# Substitutions in an antibody Fv against an FAD-dependent oxidoreductase

The binder, an antibody Fv, covered a mostly helical surface on which charged side chains bordered a patch of alanine, leucine and isoleucine. This surface belonged to an FAD-dependent pyridine nucleotide-disulfide oxidoreductase from Actinomycetes, possibly represented here by a single domain.

Target sequence: MAVPVQDLRQLLDSAEPGAALVHVEGRYVVAGSAELDTPELRGALSVVTREELLERAGGQPVAERDLEEIAAALAAAVDNRGG

Starting design: VH: EVQLVQSGAEVKKPGSSVKVSCKASGGSFSNYAISWVRQAPGQGLEWMGAIDLMFDVTNYAQKFQGRVTITADESTSTAYMELSSLRSEDTAVYYCARGRGFSSALDYWGQGTLVTVSS VL: NFMLTQPHSVSESPGKTVTISCTRSSGSISKYYVQWYQQRPGSAPTTVIYEDDKRPSGVPDRFSGSIDSSSNSASLTISGLKTEDEADYYCQSSIYSSLITVFGGGTKLTVL

The two are predicted to dock like this:
């Protein structure tokens, strides 16, 4: 399953505390910590948090070239876990 | 301050295996990639493979596929590289290195581990 | 996969400028970051340029990196050469999404 670059952009731009990209019911969702506790996202697979991406990137801005590579890497990682 | 400390030098016989450790300290471990790079005497840098702990992915250079295994133990912040079926041309200094960001720039290098394969 | 090709050696006098090339065999040089490493005998490599043209803290601004899409190559330029710049230099690039890294063959810089 491909990770859209726009979802990564949305994640990085999120102001929500604990913002994360999660995988649920065959789709990706950007959610804050409060949303992650809801029934709609119960059981969602955490893919990456905003804080993890920024720590590894060394802060913002994150280049478009990086977003494309990150999206491809996440897609490969999810495929490997899902089999 | 991130530091990568590798296990000590080894002398091995042809046909055996070697496992080199790379312990990270002074920063997070599980959100990064660790590459293994070797350098034979008088030769250039040769990438062997890497493990990316953020995405739980491992890959190897084609030359080493089937002989190299890269693993990590997050509880001890240690990465490992094991090279099997050793030959004299495997004599080299083996480095671990941690990448910067998503560019795979290798900015934190271990001190290197000399592996000598005596025939 | 791809290859990165560097000249085997370059030389130049102190105070002058040298450029070391790094040519990519397939795929676009500008799509993926290029790093440059300096290695003195007996030491681990150190980064002098990362992400095409950025310098780590402590690397003098006489070291610069550039990308030339038309020749599909990267260059390391060292101006105001000093004898301490005599070292081996390696370019490196990766396809991060595939977790693949390639080093160039290395260039021995002699400062005469």
């Amino acid at each position: 399953m491909a990770v859209p670059v726009q979802d990564l952009r949305q994640l990085l731009d999120s102001a929500e505390p604990g913002a994360a990209l999660v995988h649920v019911e065959g789709r990706y969702v950007v959610a804050g910590s409060a949303e992650l506790d809801t029934p709609e996202l119960r059981g969602a697979l955490s893919v990456v948090t905003r804080e993890e991406l920024l720590e590894r990137a060394g802060g913002q801005p994150v280049a478009e070239r990086d977003l494309e590579e990150i999206a491809a890497a996440l897609a490969a990682a999810v495929d490997n876990r899902g089999g | 301050e991130v530091q990568l400390v590798q296990s000590g030098a080894e002398v091995k016989k042809p046909g055996s295996s070697v496992k080199v450790s790379c312990k990270a300290s002074g920063g997070s471990f599980s959100n990064y990639a660790i590459s293994w790079v070797r350098q034979a005497p008088g030769q250039g840098l040769e990438w062997m493979g890497a493990i990316d702990l953020m995405f739980d992915v491992t890959n190897y250079a084609q030359k080493f596929q089937g002989r190299v295994t890269i693993t990590a133990d997050e509880s001890t912040s240690t990465a490992y590289m094991e090279l099997s079926s050793l030959r004299s041309e495997d004599t080299a200094v083996y480095y671990c290195a941690r990448g910067r960001g998503f560019s795979s720039a290798l900015d934190y290098w271990g001190q290197g581990t000399l592996v000598t394969v005596s025939s | 996969n791809f290859m990165l090709t560097q000249p085997h050696s370059v030389s130049e006098s102190p105070g002058k400028t040298v450029t070391i090339s790094c040519t990519r065999s397939s795929g676009s040089i500008s799509k993926y970051y290029v790093q440059w490493y300096q290695q003195r005998p007996g030491s681990a490599p150190t980064t002098v340029i990362y992400e095409d043209d950025k310098r780590p803290s402590g690397v003098p601004d006489r070291f610069s990196g550039s990308i030339d899409s038309s020749s599909n190559s990267a260059s390391l330029t060292i101006s105001g050469l000093k004898t301490e710049d005599e070292a081996d230099y390696y370019c490196q690039s990766s396809i991060y999404s595939s977790l693949i890294t390639v080093f160039g063959g290395g260039t021995k810089l002699t400062v005469l």

All structures were computed, and every outcome reflects a prediction about the interface rather than a measured affinity. Antibody residues are marked HC (heavy chain) or LC (light chain), and unmarked residues belong to the target. Numbering is sequential along each chain and follows no antibody scheme. Each variant was built on the running best, initially the starting design, and its substitutions were carried forward only where stated.

1. HC Gly101Trp replaced a CDR-H3 glycine whose backbone hydrogen-bonded to target Arg56, including its main chain. The substitution was predicted to weaken binding greatly. The variant could not be placed reliably on the target. Main-chain bonding requires a close approach, which probably left no room for an indole ring.

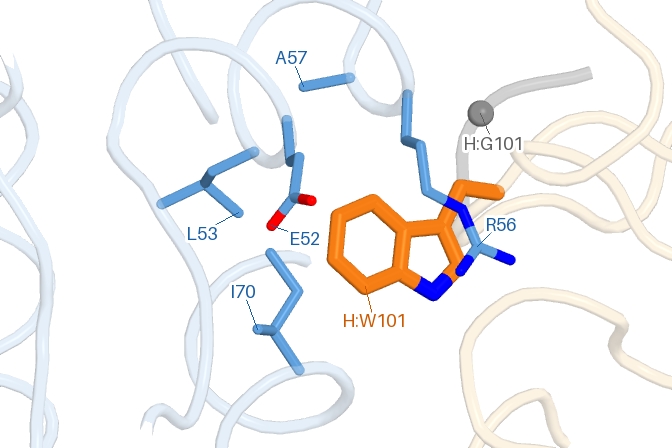
HC Gly101Trp near target Leu53, Arg56 and Ala57, with the old side chain in gray, the new one in orange and target residues in blue. The close-ups each come from a single predicted structure, whose polar contacts are dashed; some don't hold up in repeat predictions, and the text doesn't count them.

2. HC Met54Leu/LC Lys31Arg changed a CDR-H2 methionine resting against target Glu52 and Arg56, and a CDR-L1 lysine that grazed Arg65. The model suggested that affinity stayed about where it was. HC Leu54 kept the same partners and LC Arg31 formed a salt bridge with Glu69. Nearby, LC Ser97 gained a hydrogen bond to Glu69, while LC Tyr96 lost its packing against Arg56. Leucine appeared to be an adequate nonpolar substitute.

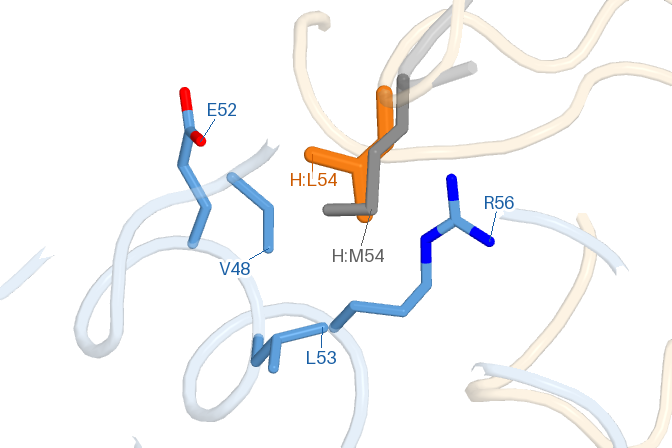
HC Met54Leu with target Val48, Glu52, Leu53 and Arg56.

3. HC Tyr32His altered a CDR-H1 tyrosine that hydrogen-bonded to target Glu55 and lay against Glu55 and Arg56. The variant and the running best were expected to bind about equally. Histidine preserved the hydrogen bond and the Arg56 contact, suggesting that a smaller polar ring could do similar work. LC Ser97 gained a bond to Glu69, whereas HC Asn31 lost its bond to Glu55 and LC Tyr96 its packing on Ala73.

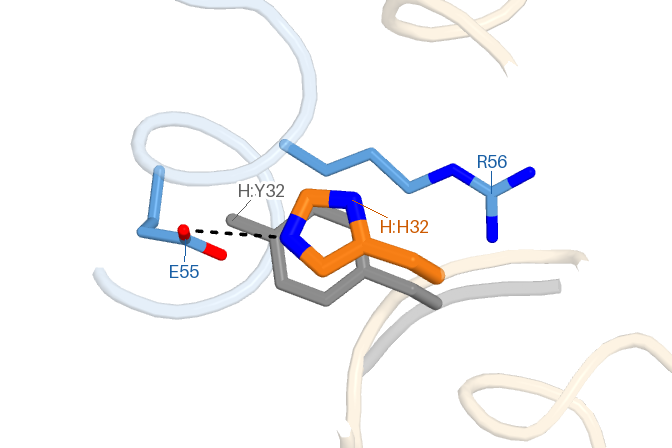
HC Tyr32His beside target Glu55 and Arg56.

4. LC Tyr32Asp replaced a CDR-L1 ring that leaned on target Glu69. Its computed effect on binding was negligible. The aspartate sat close to the like-charged Glu69, and LC Tyr96 lost contacts with Arg56, Glu69 and Ala73. The contacts did not explain why these changes carried no evident cost.

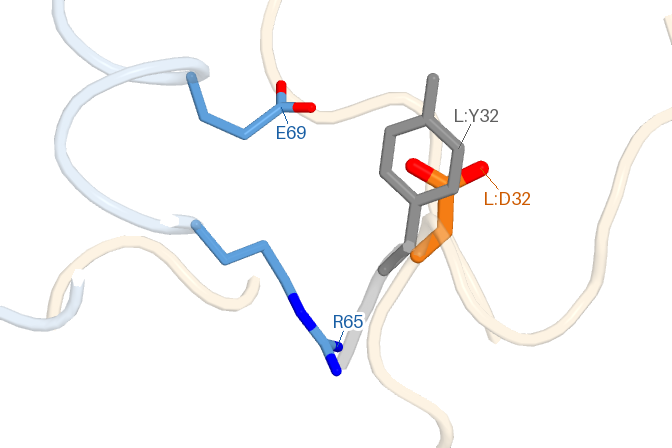
LC Tyr32Asp beside target Arg65 and Glu69.

5. HC Asn31Lys/HC Met54Gln changed a CDR-H1 asparagine that touched target Glu52 and hydrogen-bonded to Glu55 and, through its backbone, Arg56, along with the methionine lying on Glu52 and Arg56. The prediction was reduced binding. No dependable binding mode emerged. A polar amide may have suited the methionine's site poorly, although the two substitutions were not separated.

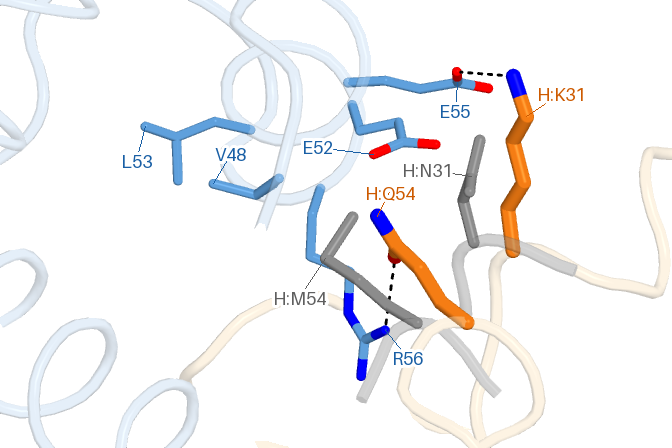
HC Asn31Lys/HC Met54Gln with target Glu52, Leu53, Glu55 and Arg56.

6. HC Tyr32His/LC Ile95Arg revisited the tyrosine on target Glu55 and Arg56 and replaced a CDR-L3 isoleucine that brushed Glu69. The pair was predicted to strengthen binding, and the variant became the running best. HC His32 only skimmed Arg56, and LC Arg95 had no persistent partner. HC Val57 gained packing on Ala76, but LC Glu51 approached the like-charged Asp66, and LC Tyr96 lost contacts with Arg56 and Glu69. Since the histidine alone had been neutral, the gain presumably depended on the arginine or on the combination; the contacts offered no clear mechanism.

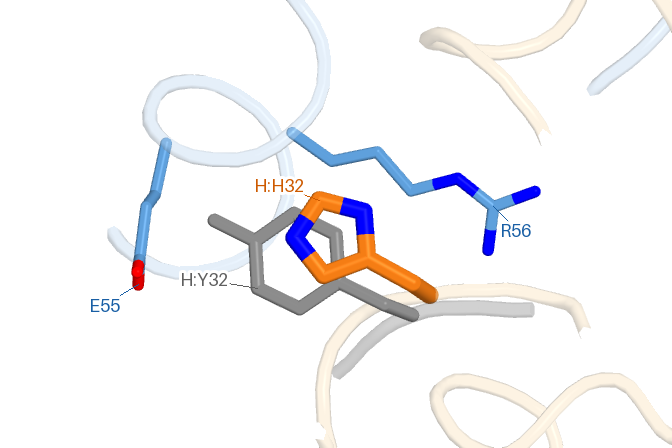
HC Tyr32His with target Glu55 and Arg56.

7. HC Phe55Leu/HC Gly101Glu altered a CDR-H2 ring seated on target Ala73 and Leu74, and the glycine bonded to Arg56. The model suggested an affinity far lower than before. It gave no trustworthy arrangement of the complex. Crowding at HC position 101 could again have been responsible, even with a charge complementary to Arg56, and leucine may have covered the nonpolar patch less fully.

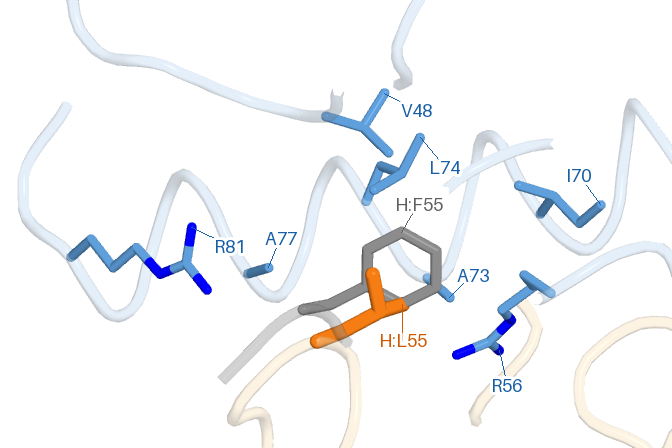
HC Phe55Leu near target Ile70, Ala73, Leu74 and Ala77.

8. HC Asp52Gln/HC Phe55Ile replaced the CDR-H2 aspartate that formed a salt bridge with target Arg56, and the ring on Ala73 and Leu74. Against the running best, the variant was expected to bind far more weakly. Its position on the target was uncertain. Glutamine lacks the charge for a salt bridge, and isoleucine the broad face of phenylalanine, so either loss might have accounted for the result.

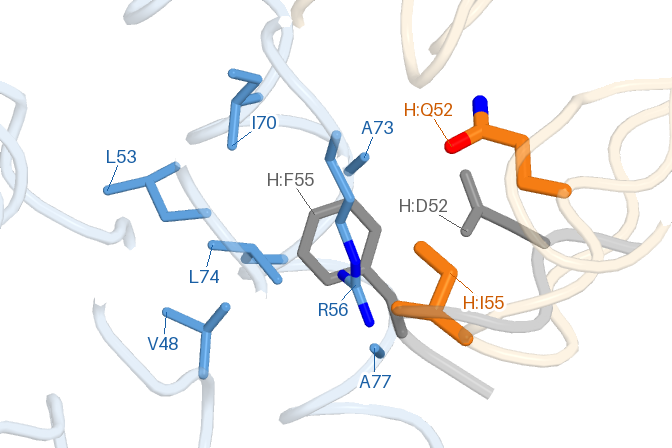
HC Asp52Gln/HC Phe55Ile with target Arg56, Ile70, Ala73 and Leu74.

9. HC Phe102Tyr/LC Tyr33Gln changed a CDR-H3 ring nestled among target Leu53, Arg56, Ala57 and Ile70, and a CDR-L1 tyrosine that lay against Arg65 and Asp66 and hydrogen-bonded to the latter. The pair was computed to be strongly unfavorable. New contacts could not be assigned with confidence. Burying a hydroxyl in a largely nonpolar site and removing the LC ring were both plausible causes.

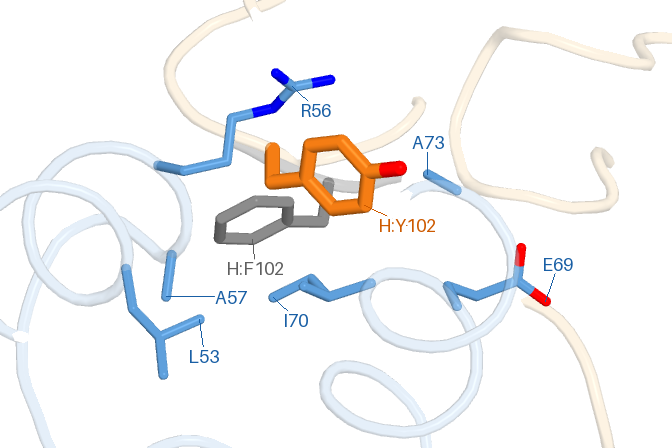
HC Phe102Tyr among target Leu53, Arg56, Ala57 and Ile70.

10. LC Tyr32Gln replaced a tyrosine that by then made only glancing contact with target Arg65 and Glu69. The prediction was essentially no change in binding. Glutamine retained a faint contact with Arg65. Together with variant 4, this suggested a peripheral position that did not need an aromatic ring.

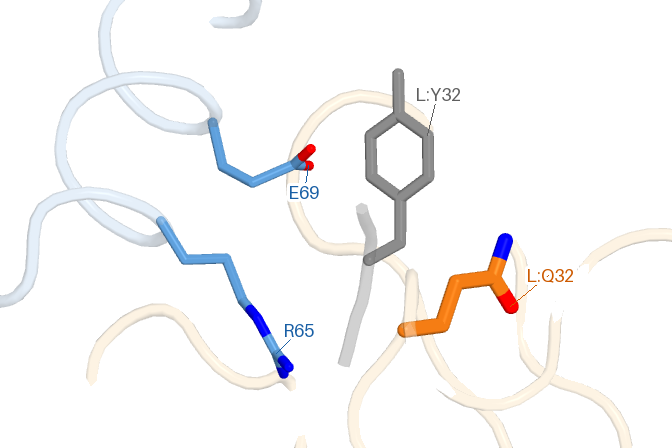
LC Tyr32Gln beside target Arg65 and Glu69.

11. HC Asn31Lys/LC Lys31Arg changed an asparagine then loosely touching target Glu52, Glu55 and Arg56, and the lysine grazing Arg65. The pair was predicted to leave binding about unchanged. HC Lys31 made a backbone hydrogen bond to Arg56 but no salt bridge with the neighboring glutamates, and LC Arg31 lightly touched Arg65 and Glu68. This tolerance of lysine pointed toward HC Met54Gln as the liability in variant 5, although the backgrounds differed.

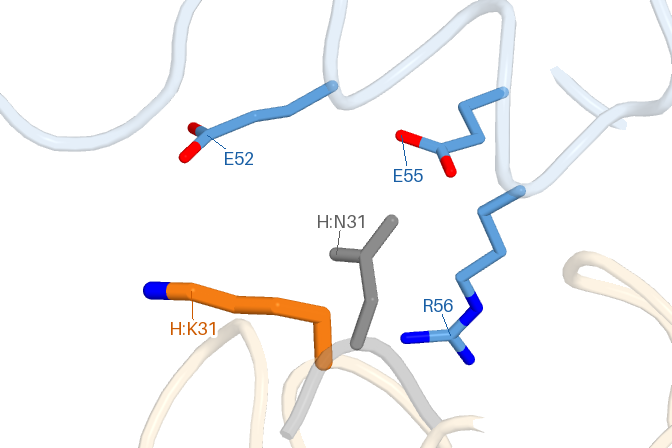
HC Asn31Lys with target Glu52, Glu55 and Arg56.

12. HC Asp52Gln/HC Gly101Glu altered residues that both held target Arg56, by a salt bridge and a backbone hydrogen bond respectively. Modelled affinity fell far below that of the running best. No reliable complex was obtained. A carboxylate at HC position 101 apparently could not stand in for the one removed from HC position 52, and may itself have obstructed the loop's approach.

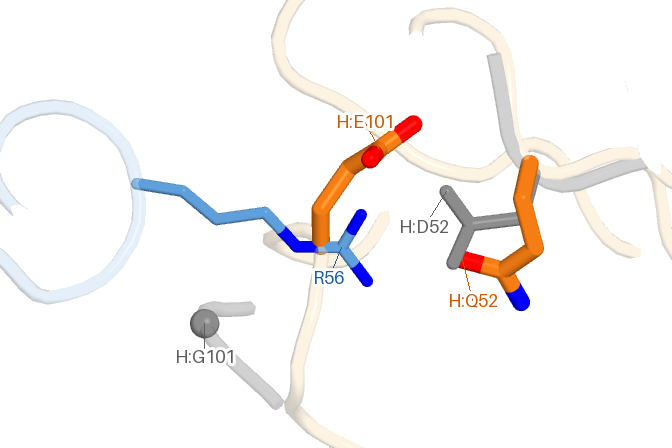
HC Asp52Gln/HC Gly101Glu, superimposed on the earlier design's pose, with target Arg56.

13. HC Val57Leu/LC Thr101Ser lengthened a CDR-H2 side chain resting on target Ala76 and Ala77, and trimmed a CDR-L3 threonine with no lasting target contact. The variant was expected to bind more tightly than the running best, and replaced it. HC Leu57 lay on Ala73 and Ala76, HC Phe55 gained packing on Ile70 and Ala77, and HC Asn31 settled against Glu52. LC Ser101 still had no regular partner. Fuller coverage of the alanine-rich helix was the likeliest explanation, though an indirect effect of the serine was not excluded.

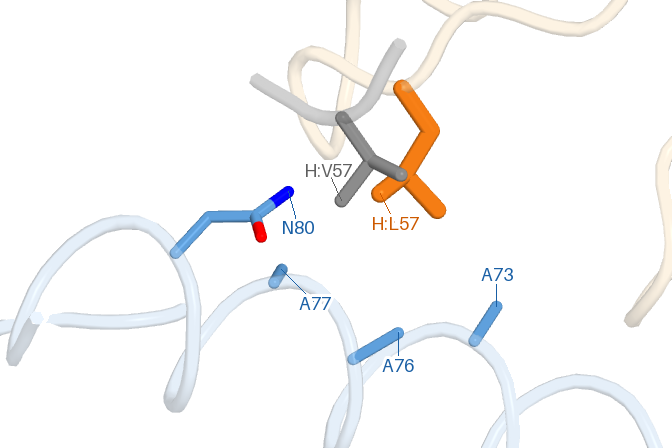
HC Val57Leu with target Ala73, Ala76, Ala77 and Asn80.

14. HC Met54Lys/LC Ser30Glu changed a methionine then surrounded by target Val48, Glu52, Leu53 and Arg56, with its backbone bonded to Arg81, and a CDR-L1 serine whose backbone bonded to Arg65. The computed effect was highly unfavorable. HC Lys54 exchanged that packing for a salt bridge with Glu52, while LC Glu30 kept the backbone bond. HC Phe55 shifted from Ile70 and Ala73 toward Arg56, and HC His32 lost its packing on Arg56. The ion pair and new hydrogen bonds from HC Asn31 probably could not repay the lost nonpolar contact, although the glutamate may also have contributed.

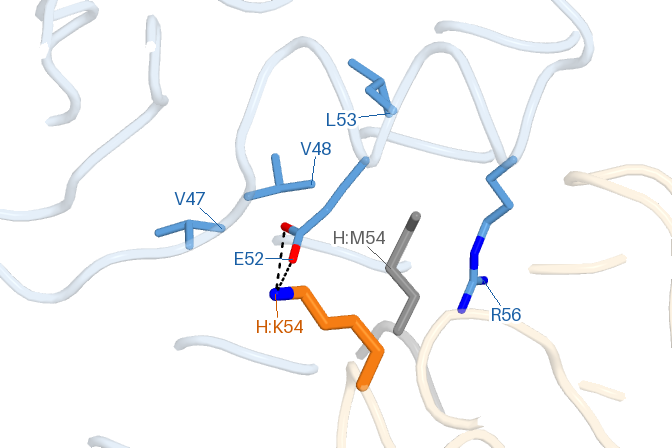
HC Met54Lys among target Val48, Glu52, Leu53 and Arg56.

15. LC Ser30Thr/LC Asp52Glu altered the serine bonded through its backbone to target Arg65, and a CDR-L2 aspartate that formed a salt bridge with the same arginine. The prediction was little or no effect on binding. LC Glu52 maintained the salt bridge, whereas LC Thr30 had no consistent contact. LC Tyr33 and LC Tyr96 gained contacts with Glu69, and LC Ser97 with Ala72, as LC Arg95 lost packing on Glu69. These gains and losses may have balanced.

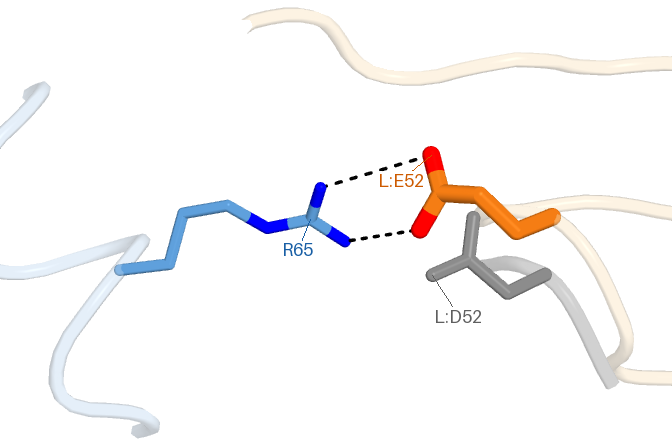
LC Asp52Glu beside target Arg65.

16. HC Asn31Leu replaced the asparagine, which at this stage rested on target Glu52 and hydrogen-bonded to Glu55. The substitution was predicted to strengthen binding and was kept. Leucine lay against both glutamates, its backbone bonded to Arg56, and HC Ser28 regained a hydrogen bond to Glu55. The leucine probably covered the glutamates' nonpolar methylene groups while the serine supplied a polar partner.

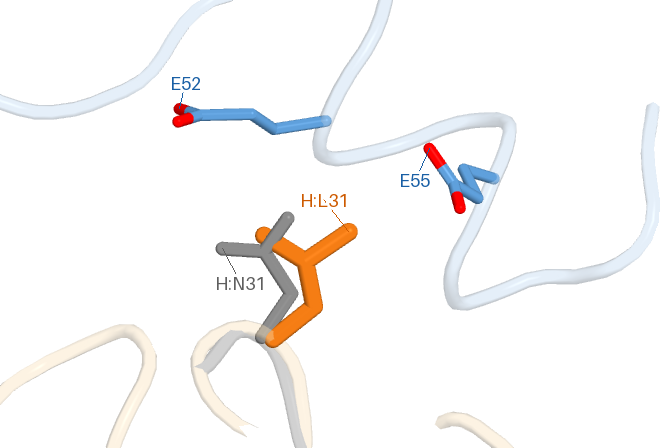
HC Asn31Leu with target Glu52 and Glu55.

Variant 16 was the best design overall and was predicted to bind far better than the start. It carried HC Asn31Leu/HC Tyr32His/HC Val57Leu/LC Ile95Arg/LC Thr101Ser.

Final design: VH: EVQLVQSGAEVKKPGSSVKVSCKASGGSFSLHAISWVRQAPGQGLEWMGAIDLMFDLTNYAQKFQGRVTITADESTSTAYMELSSLRSEDTAVYYCARGRGFSSALDYWGQGTLVTVSS VL: NFMLTQPHSVSESPGKTVTISCTRSSGSISKYYVQWYQQRPGSAPTTVIYEDDKRPSGVPDRFSGSIDSSSNSASLTISGLKTEDEADYYCQSSRYSSLISVFGGGTKLTVL

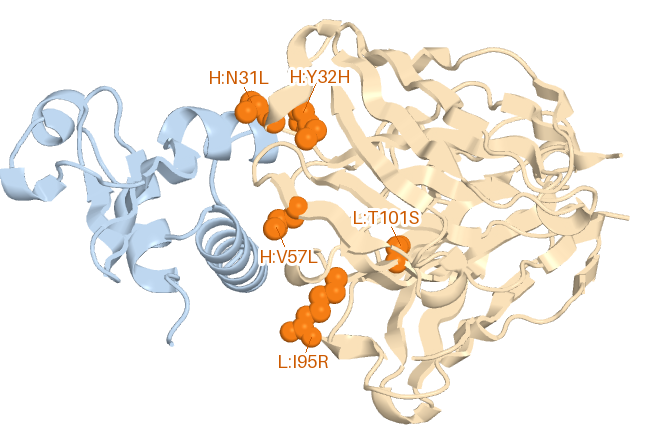
The whole final complex, with the target in pale blue, the binder in pale orange and side chains that differ from the start as orange spheres.

Overall, the predictions favored a binder that held target Arg56 with a carboxylate at HC position 52 and a glycine backbone at HC position 101. Around this anchor they favored nonpolar side chains: HC Phe102 against Leu53, Ala57 and Ile70; HC Phe55 and HC Leu57 along the alanine-rich helix; methionine or leucine at HC position 54; and leucine at HC position 31, over Glu52 and Glu55. The light chain covered the charged edge, with LC Tyr33 on Arg65 and Asp66 and with LC Arg95, LC Tyr96 and LC Ser97 around Glu69, to which the arginine formed a salt bridge in the final model. LC positions 31 and 32 tolerated the changes tried.

The predictions disfavored a large side chain at HC position 101. On the evidence of paired substitutions only, they also argued against neutralizing HC Asp52, placing polar or charged groups at HC position 54, exchanging HC Phe55 for a smaller aliphatic residue, or adding a hydroxyl to HC Phe102 while removing the ring of LC Tyr33.